# Antibody variants against a DUF7124 domain-containing protein

The target is a DUF7124 domain-containing protein from Halobacteria, or one domain of it: MTSETMTLAFELAALQRTREPQAVVVDARRWAQHVGLLSADPDAADVFSAEHLVRRDFQVRSTFLSLRRLSSRFQTERHVLVGDASEQPESLPQDGWEYLGLEDAATAAGWDLEDPETTSRTRWSRWSDRVSRTRK

The starting antibody Fv, with heavy (H:) and light (L:) chains each numbered sequentially: VH: EVQLVESGGGLVQPGGSLRLSCAASGFTFSSYFMNWVRQAPGKGLEWVGQIMEIFGTSTTHYAESVKGRFTISRDDSKNSLYLQMNSLKTEDTAVYYCAREKKRSSKGIDYWGQGTTVTVSS VL: DIVMTQTPLSLSVTPGQPASISCKSSQSLLLYGLSTFLNWVLQKPGQSPQRLIYEASKRDSGVPDRFSGSGSGTDFTLKISRVEAEDVGVYYCMQHLDLYTFGQGTKLEIK

Backbone model:
Amino acid sequence: MTSETMTLAFELAALQRTREPQAVVVDARRWAQHVGLLSADPDAADVFSAEHLVRRDFQVRSTFLSLRRLSSRFQTERHVLVGDASEQPESLPQDGWEYLGLEDAATAAGWDLEDPETTSRTRWSRWSDRVSRTRK
Amino acid sequence: EVQLVESGGGLVQPGGSLRLSCAASGFTFSSYFMNWVRQAPGKGLEWVGQIMEIFGTSTTHYAESVKGRFTISRDDSKNSLYLQMNSLKTEDTAVYYCAREKKRSSKGIDYWGQGTTVTVSS
Amino acid sequence: DIVMTQTPLSLSVTPGQPASISCKSSQSLLLYGLSTFLNWVLQKPGQSPQRLIYEASKRDSGVPDRFSGSGSGTDFTLKISRVEAEDVGVYYCMQHLDLYTFGQGTKLEIK
Repeated sequence: MTSETMTLAFELAALQRTREPQAVVVDARRWAQHVGLLSADPDAADVFSAEHLVRRDFQVRSTFLSLRRLSSRFQTERHVLVGDASEQPESLPQDGWEYLGLEDAATAAGWDLEDPETTSRTRWSRWSDRVSRTRK
Repeated sequence: EVQLVESGGGLVQPGGSLRLSCAASGFTFSSYFMNWVRQAPGKGLEWVGQIMEIFGTSTTHYAESVKGRFTISRDDSKNSLYLQMNSLKTEDTAVYYCAREKKRSSKGIDYWGQGTTVTVSS
Repeated sequence: DIVMTQTPLSLSVTPGQPASISCKSSQSLLLYGLSTFLNWVLQKPGQSPQRLIYEASKRDSGVPDRFSGSGSGTDFTLKISRVEAEDVGVYYCMQHLDLYTFGQGTKLEIK
């Protein structure tokens, strides 16, 4: 019997950093009951999902109320947001939601992230990346 | 080097219970999802169930034929996988294998243990 | 459930000759632009199963190059270009797109 353990929301920006977004979502559905997107721009999320063949159980805006409604709608034991930033967004409800930065989530789940060195990027992008690099 | 060693098999009467163990060594156990697969005498392979731990939560799935009777658990501090089998039936007679699956969904089970034999008979 | 159907169920081959095993799934095992969720597994007499092929066509480490897998979607084939005595055993196709399901197995014997 599949347990109702987790509702997993990806910020669009975070999922965009994964090498194979469809594979990430398919993998997550093996152990999370509900998987969907969080985006301030619903049209961008729709385009991304169509382009990468990402199936979504939900898509909500990046607001406190949308996340509260989501946790009420899907009453799993945990509600986890995977986001691009190292720190959680202010809109994340403190009650009932957990935050994981994409790098930590990808390490835990074994997901591949886009490798700036192996993608078709301009030299300018590589130089920019070195100059503005954050701490690991 | 990589080892999965099952134990706890034996002879049991219908309606009885057994607990199988699988001891893992030679790899980082917490990097793997774990499965039980069985093989009845002279028959093919049959998946029994799996346990996946991710983000601190365990999720289990079972074949319909064992659902409600079998329970899978794991203890990462002991590098061990368990199968609790209750209300055993003669059709549960089989060799039981533990099998590992790397966390990432594209490759499936990559290593199988040696198996332990369960015989359910009057 | 995804049903896996293998043919033939038994195969008797003269050493040095090729062998071919077919596997058909009841629904596609390919995720568009990604992986094919099909493995081939060999169980030699008296031994545990071992993976031969993953992602329909990729040989596992240490598997001789006489083994090759092909196909996508619902139709898959395992070929052995020159069968050797050590290849005796039962071959299973296995899907892992939705839980796990095995084919019935194909017993390979030497004539």

All structures and binding outcomes here are computer predictions, not measurements.

## Trial 1. L:serine 35 to phenylalanine

Does changing L:serine 35 to phenylalanine give a firmer predicted hold on the target than the starting parent sequence has?

Result: No, a looser one. L:Ser35 has no steady target contact, and with phenylalanine the complex cannot be placed reliably. The ring may crowd its surroundings in CDR-L1.

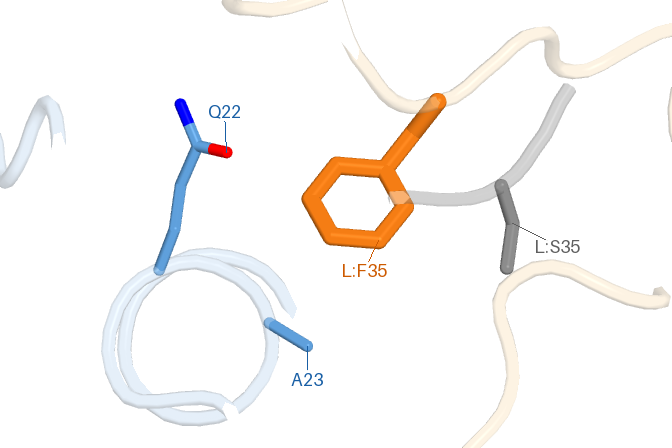
L:serine 35 to phenylalanine, with the old side chain gray, the new one orange, and target Gln22 and Ala23 blue. These views use one predicted model apiece and draw its polar contacts as dashes; only those that persist from model to model count as bonds in the text.

## Trial 2. H:lysine 103 to valine

Does H:lysine 103 to valine hurt or help predicted binding?

Result: It hurts greatly. H:Lys103 in CDR-H3 only grazes target Ala108 and Ala109, yet valine leaves no dependable binding arrangement. Such faint contacts do not explain the loss.

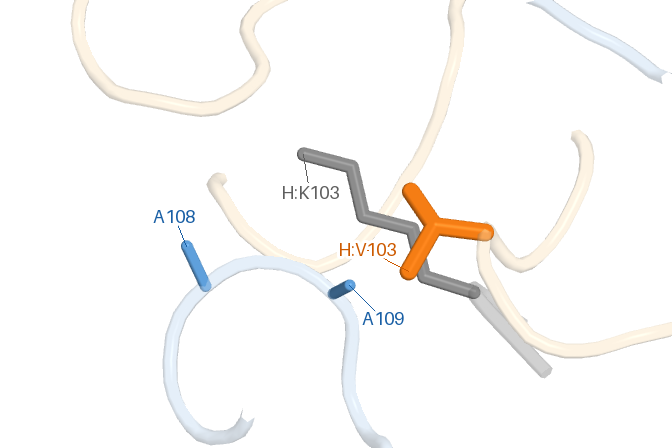
H:lysine 103 to valine, with target Ala108 and Ala109.

## Trial 3. H:threonine 59 to serine

Suppose someone changes H:threonine 59 to serine. Is that an upgrade for modelled binding?

Result: No, a large downgrade. H:Thr59 in CDR-H2 brushes target Thr5 and Trp31, and with serine the antibody's placement becomes uncertain. Threonine's extra methyl group may help shape the loop.

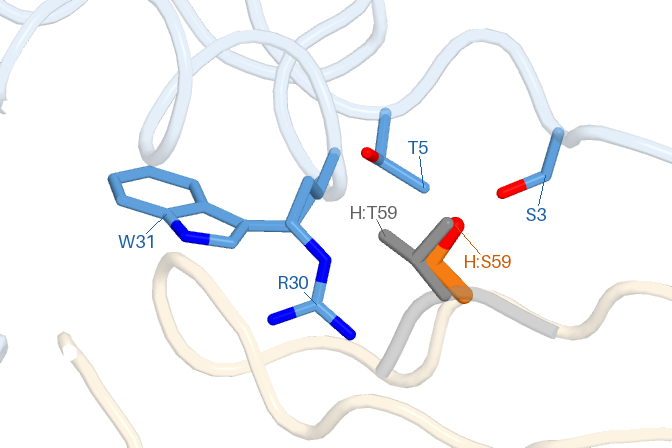
H:threonine 59 to serine, overlaid on the parent's pose, with target Ser3, Thr5, Arg30 and Trp31.

## Trial 4. H:phenylalanine 55 to histidine

Is H:phenylalanine 55 to histidine expected to leave the target more firmly bound?

Result: No, far less firmly. H:Phe55 in CDR-H2 nestles among target Met6, Trp31, Leu100, Ala105, Ala108 and Trp111, while its backbone hydrogen-bonds to Arg78. Histidine yields no convincing complex, probably because its polar ring suits this hydrophobic pocket poorly.

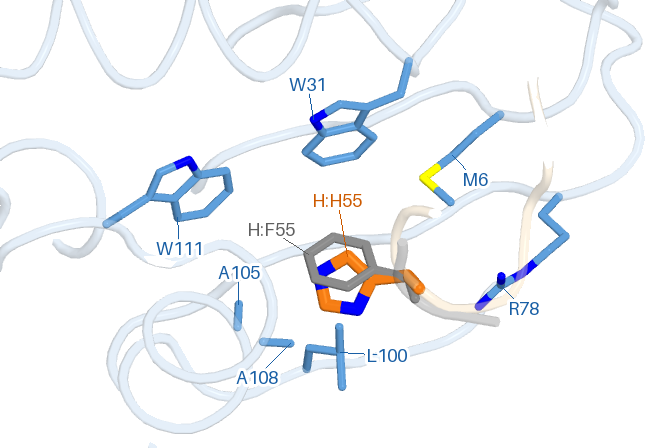
H:phenylalanine 55 to histidine, overlaid on the parent's pose, with target Met6, Trp31, Leu100 and Trp111.

## Trial 5. H:glycine 56 to glutamine

Does H:glycine 56 to glutamine help or hurt computed binding?

Result: Neither, so glycine stays. H:Gly56 skims target Arg78, and glutamine finds no lasting partner. Elsewhere, H:Ile54 gains contact with target Ala108 while H:Phe33 loses Trp31, perhaps an even trade.

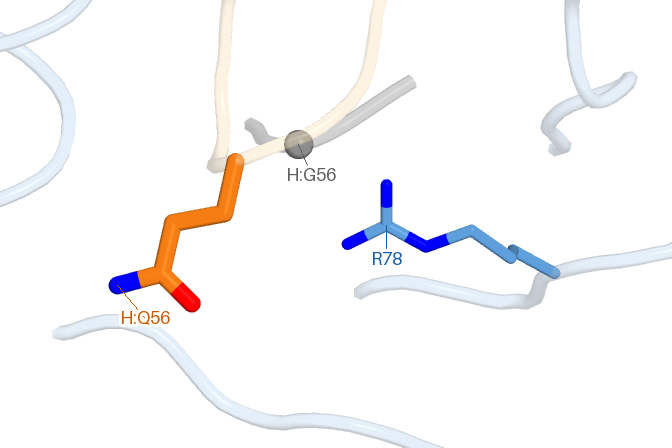
H:glycine 56 to glutamine, with target Arg78.

## Trial 6. H:threonine 59 to tryptophan

Would changing H:threonine 59 to tryptophan upgrade predicted binding?

Result: No, it is a downgrade. Threonine's light touch on target Thr5 and Trp31 gives way to an unsettled complex. Since smaller serine also loses, threonine's particular shape seems to matter.

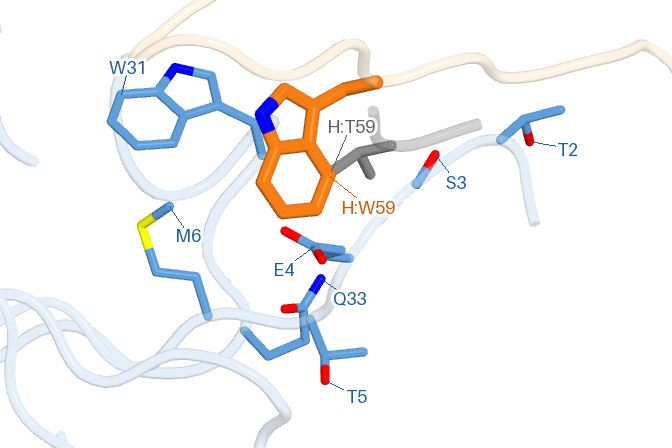
H:threonine 59 to tryptophan, with target Thr2 through Met6, Trp31 and Gln33.

## Trial 7. H:phenylalanine 55 to isoleucine

With H:phenylalanine 55 changed to isoleucine, is the modelled grip firmer than that of the parent sequence?

Result: No, much weaker. The variant has no reliable fit against the target. Isoleucine is hydrophobic too, so the pocket lined by target Trp31 and Trp111 probably also needs a broad, flat ring.

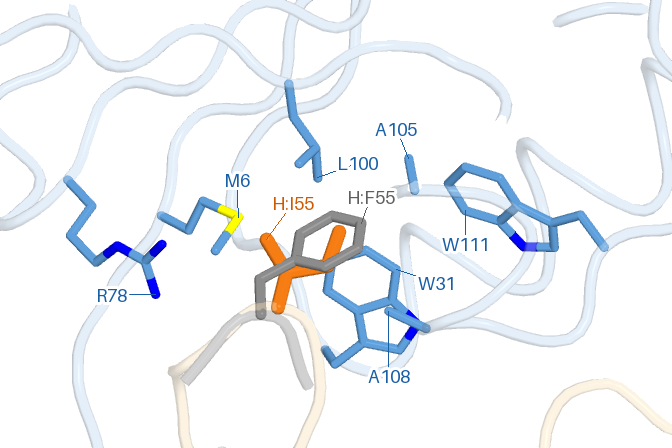
H:phenylalanine 55 to isoleucine, with target Met6, Trp31, Leu100 and Trp111.

## Trial 8. H:phenylalanine 55 to tyrosine

Is H:phenylalanine 55 to tyrosine predicted to hurt or help binding?

Result: It hurts badly. Tyrosine keeps the ring, yet no trustworthy complex emerges. The nonpolar pocket around target Met6 and Leu100 may lack room or a partner for the added hydroxyl.

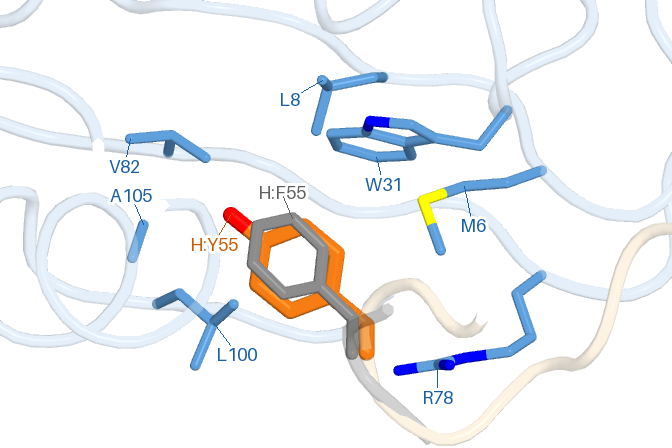
H:phenylalanine 55 to tyrosine, overlaid on the parent's pose, with target Met6, Leu8, Trp31, Val82 and Leu100.

## Trial 9. H:glutamate 101 to tryptophan

Suppose the change is H:glutamate 101 to tryptophan. Does computed binding get an upgrade?

Result: No, a steep downgrade. H:Glu101 in CDR-H3 forms a salt bridge with target Arg30. Tryptophan leaves the binding geometry unresolved, plausibly because it removes that charge pairing and adds bulk.

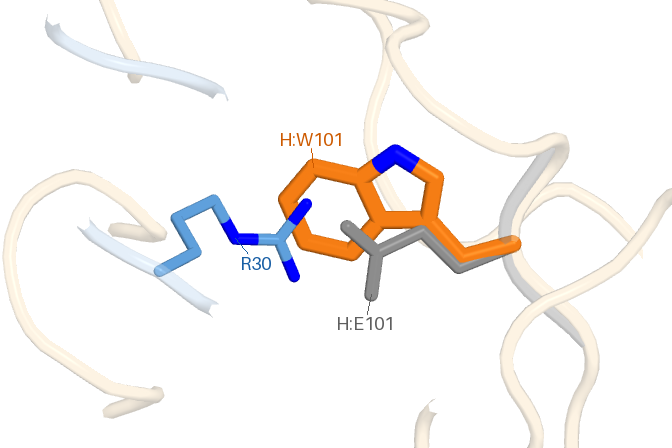
H:glutamate 101 to tryptophan, overlaid on the parent's pose, with target Arg30.

## Trial 10. H:arginine 104 to glycine

Does H:arginine 104 to glycine leave the target more firmly bound in the prediction?

Result: Yes, far more firmly. H:Arg104 in CDR-H3 lies against target Gly110, hydrogen-bonds to its backbone and forms a salt bridge with Asp112. Glycine trades these for a backbone-to-backbone hydrogen bond with target Ala109. Its small size and flexibility may let the loop settle against the end of that helix. The change joins the parent sequence.

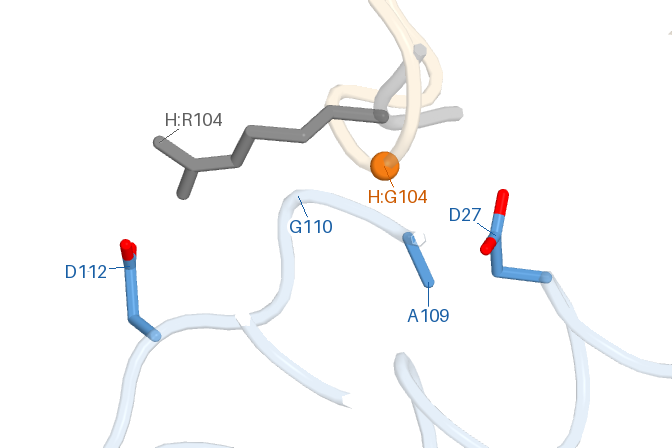
H:arginine 104 to glycine, with target Asp27, Ala109, Gly110 and Asp112.

## Trial 11. H:serine 106 to leucine

Does H:serine 106 to leucine hurt or help modelled binding?

Result: It helps. H:Ser106 in CDR-H3 makes no consistent contact, whereas leucine rests on Ala23, Val26 and Asp27 of a target helix. Covering this partly nonpolar patch apparently outweighs H:Phe33 losing target Arg30 and L:Leu34 losing target Gln22. Leucine is carried forward.

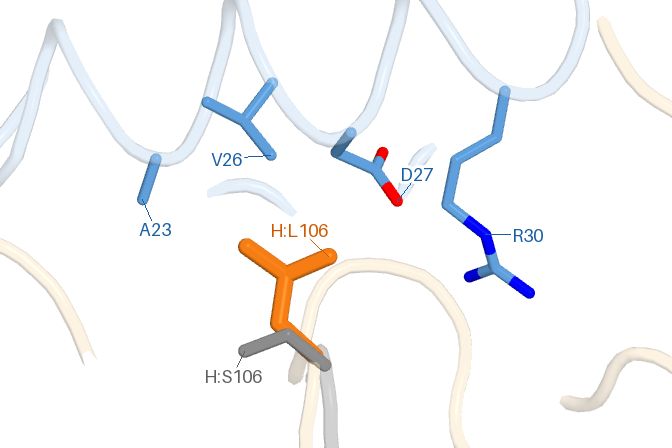
H:serine 106 to leucine, with target Ala23, Val26, Asp27 and Arg30.

## Trial 12. L:tyrosine 32 to histidine

If someone changes L:tyrosine 32 to histidine, is that a predicted upgrade for binding?

Result: No, more of a wash, and tyrosine stays. Either ring at this CDR-L1 position leans on target Leu53, and the backbone hydrogen bond to target Gln22 persists.

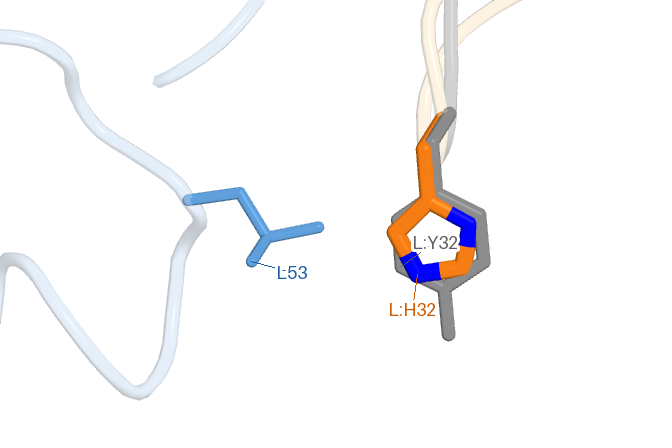
L:tyrosine 32 to histidine, with target Leu53.

## Trial 13. H:leucine 106 to phenylalanine

Does H:leucine 106 to phenylalanine give a firmer computed hold than the parent sequence has?

Result: No, a weaker one, so leucine stays. Phenylalanine still covers target Ala23, Val26 and Asp27, and H:Phe33 regains target Arg30. However, target Ala109 loses both its hydrogen bond with H:Gly104 and its contact with H:Phe55, suggesting that the larger ring shifts the loops.

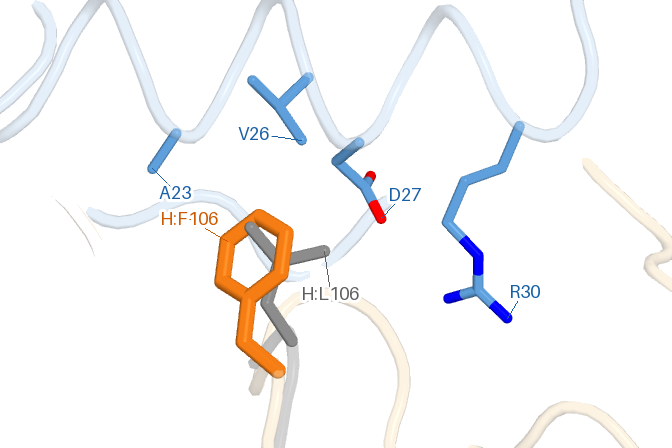
H:leucine 106 to phenylalanine, with target Ala23, Val26, Asp27 and Arg30.

## Trial 14. L:tyrosine 32 to phenylalanine

Is L:tyrosine 32 to phenylalanine expected to help or hurt binding?

Result: Neither, and the parent sequence stands. The ring still meets target Leu53 and the backbone still bonds to target Gln22, so tyrosine's hydroxyl appears dispensable.

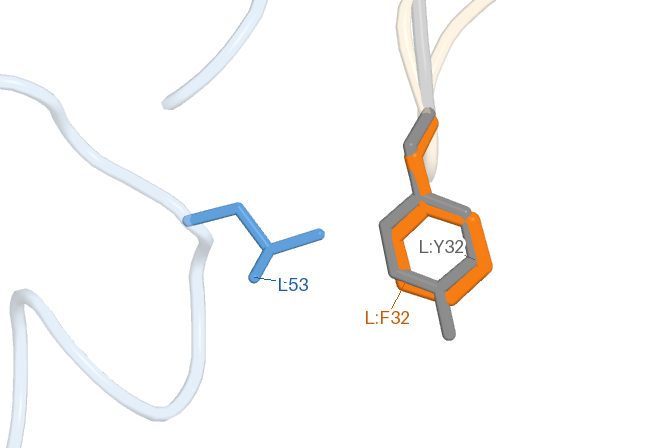
L:tyrosine 32 to phenylalanine, with target Leu53.

## Trial 15. H:isoleucine 54 to valine

Suppose H:isoleucine 54 changes to valine. Would that upgrade modelled binding?

Result: No, it comes out about even, and isoleucine stays. Both branched side chains contact target Trp31 and Ala109. New hydrogen bonds from H:Thr57 to target Glu4 and from H:Thr60 to target Ser3 bring no evident net gain.

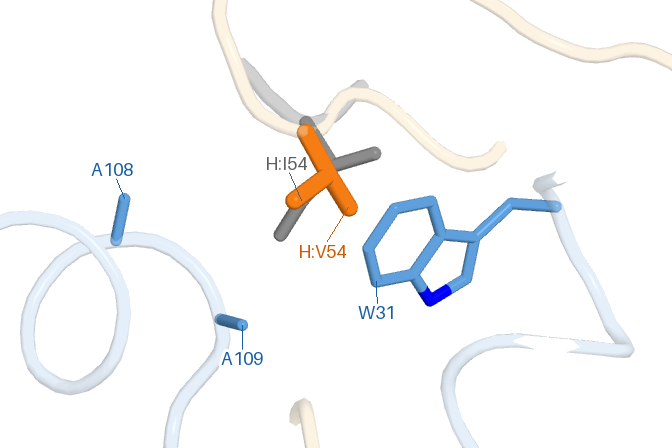
H:isoleucine 54 to valine, with target Trp31, Ala108 and Ala109.

## Trial 16. L:leucine 99 to histidine

Is L:leucine 99 to histidine predicted to leave the target more firmly bound?

Result: No, about as firmly, so leucine remains. Neither residue at this CDR-L3 position steadily engages the target, which probably explains the tolerance.

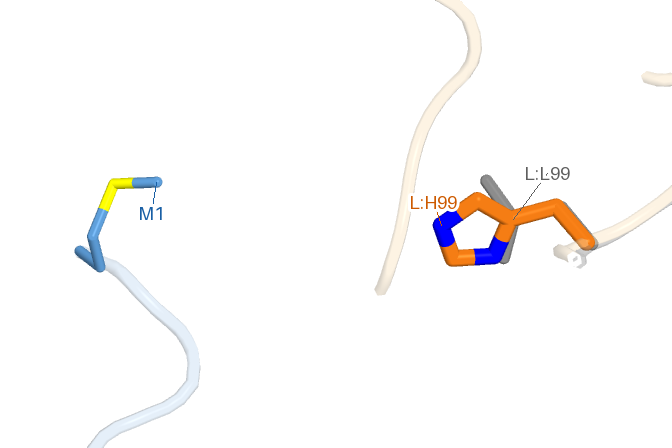
L:leucine 99 to histidine, with target Met1.

## The final design

The best design combines H:arginine 104 to glycine with H:serine 106 to leucine. Its predicted binding is far better than that of the starting antibody, and its interface is modelled with confidence.

Final sequence: VH: EVQLVESGGGLVQPGGSLRLSCAASGFTFSSYFMNWVRQAPGKGLEWVGQIMEIFGTSTTHYAESVKGRFTISRDDSKNSLYLQMNSLKTEDTAVYYCAREKKGSLKGIDYWGQGTTVTVSS VL: DIVMTQTPLSLSVTPGQPASISCKSSQSLLLYGLSTFLNWVLQKPGQSPQRLIYEASKRDSGVPDRFSGSGSGTDFTLKISRVEAEDVGVYYCMQHLDLYTFGQGTKLEIK

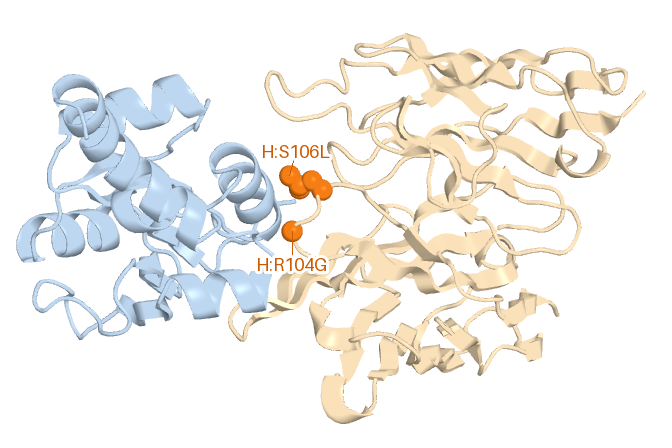
The final complex, with the target pale blue, the binder pale orange, and the changed positions H:Gly104 and H:Leu106 as orange spheres.

## What does this target want from a binder?

The predictions favor a hydrophobic anchor, H:Phe55, in the pocket formed by target Met6, Trp31, Leu100, Ala105, Ala108, Ala109 and Trp111. Nonpolar H:Phe33, H:Met52 and H:Ile54 gather around target Trp31, with valine serving about as well as that isoleucine.

In CDR-H3, they favor acidic H:Glu101 opposite target Arg30, tiny H:Gly104 bonding through its backbone to target Ala109, and medium-sized, aliphatic H:Leu106 on the helix face around target Val26. L:Leu31 and L:Leu34 add nonpolar contact with the same helix. At L:Tyr32, beside target Leu53, all the rings tried perform similarly.

They disfavor a polar or nonaromatic replacement for H:Phe55, a bulky neutral residue in place of H:Glu101, arginine in place of H:Gly104, and a large ring in place of H:Leu106. They also favor keeping H:Thr59, H:Lys103 and L:Ser35: a residue with little or no target contact is not necessarily free to change.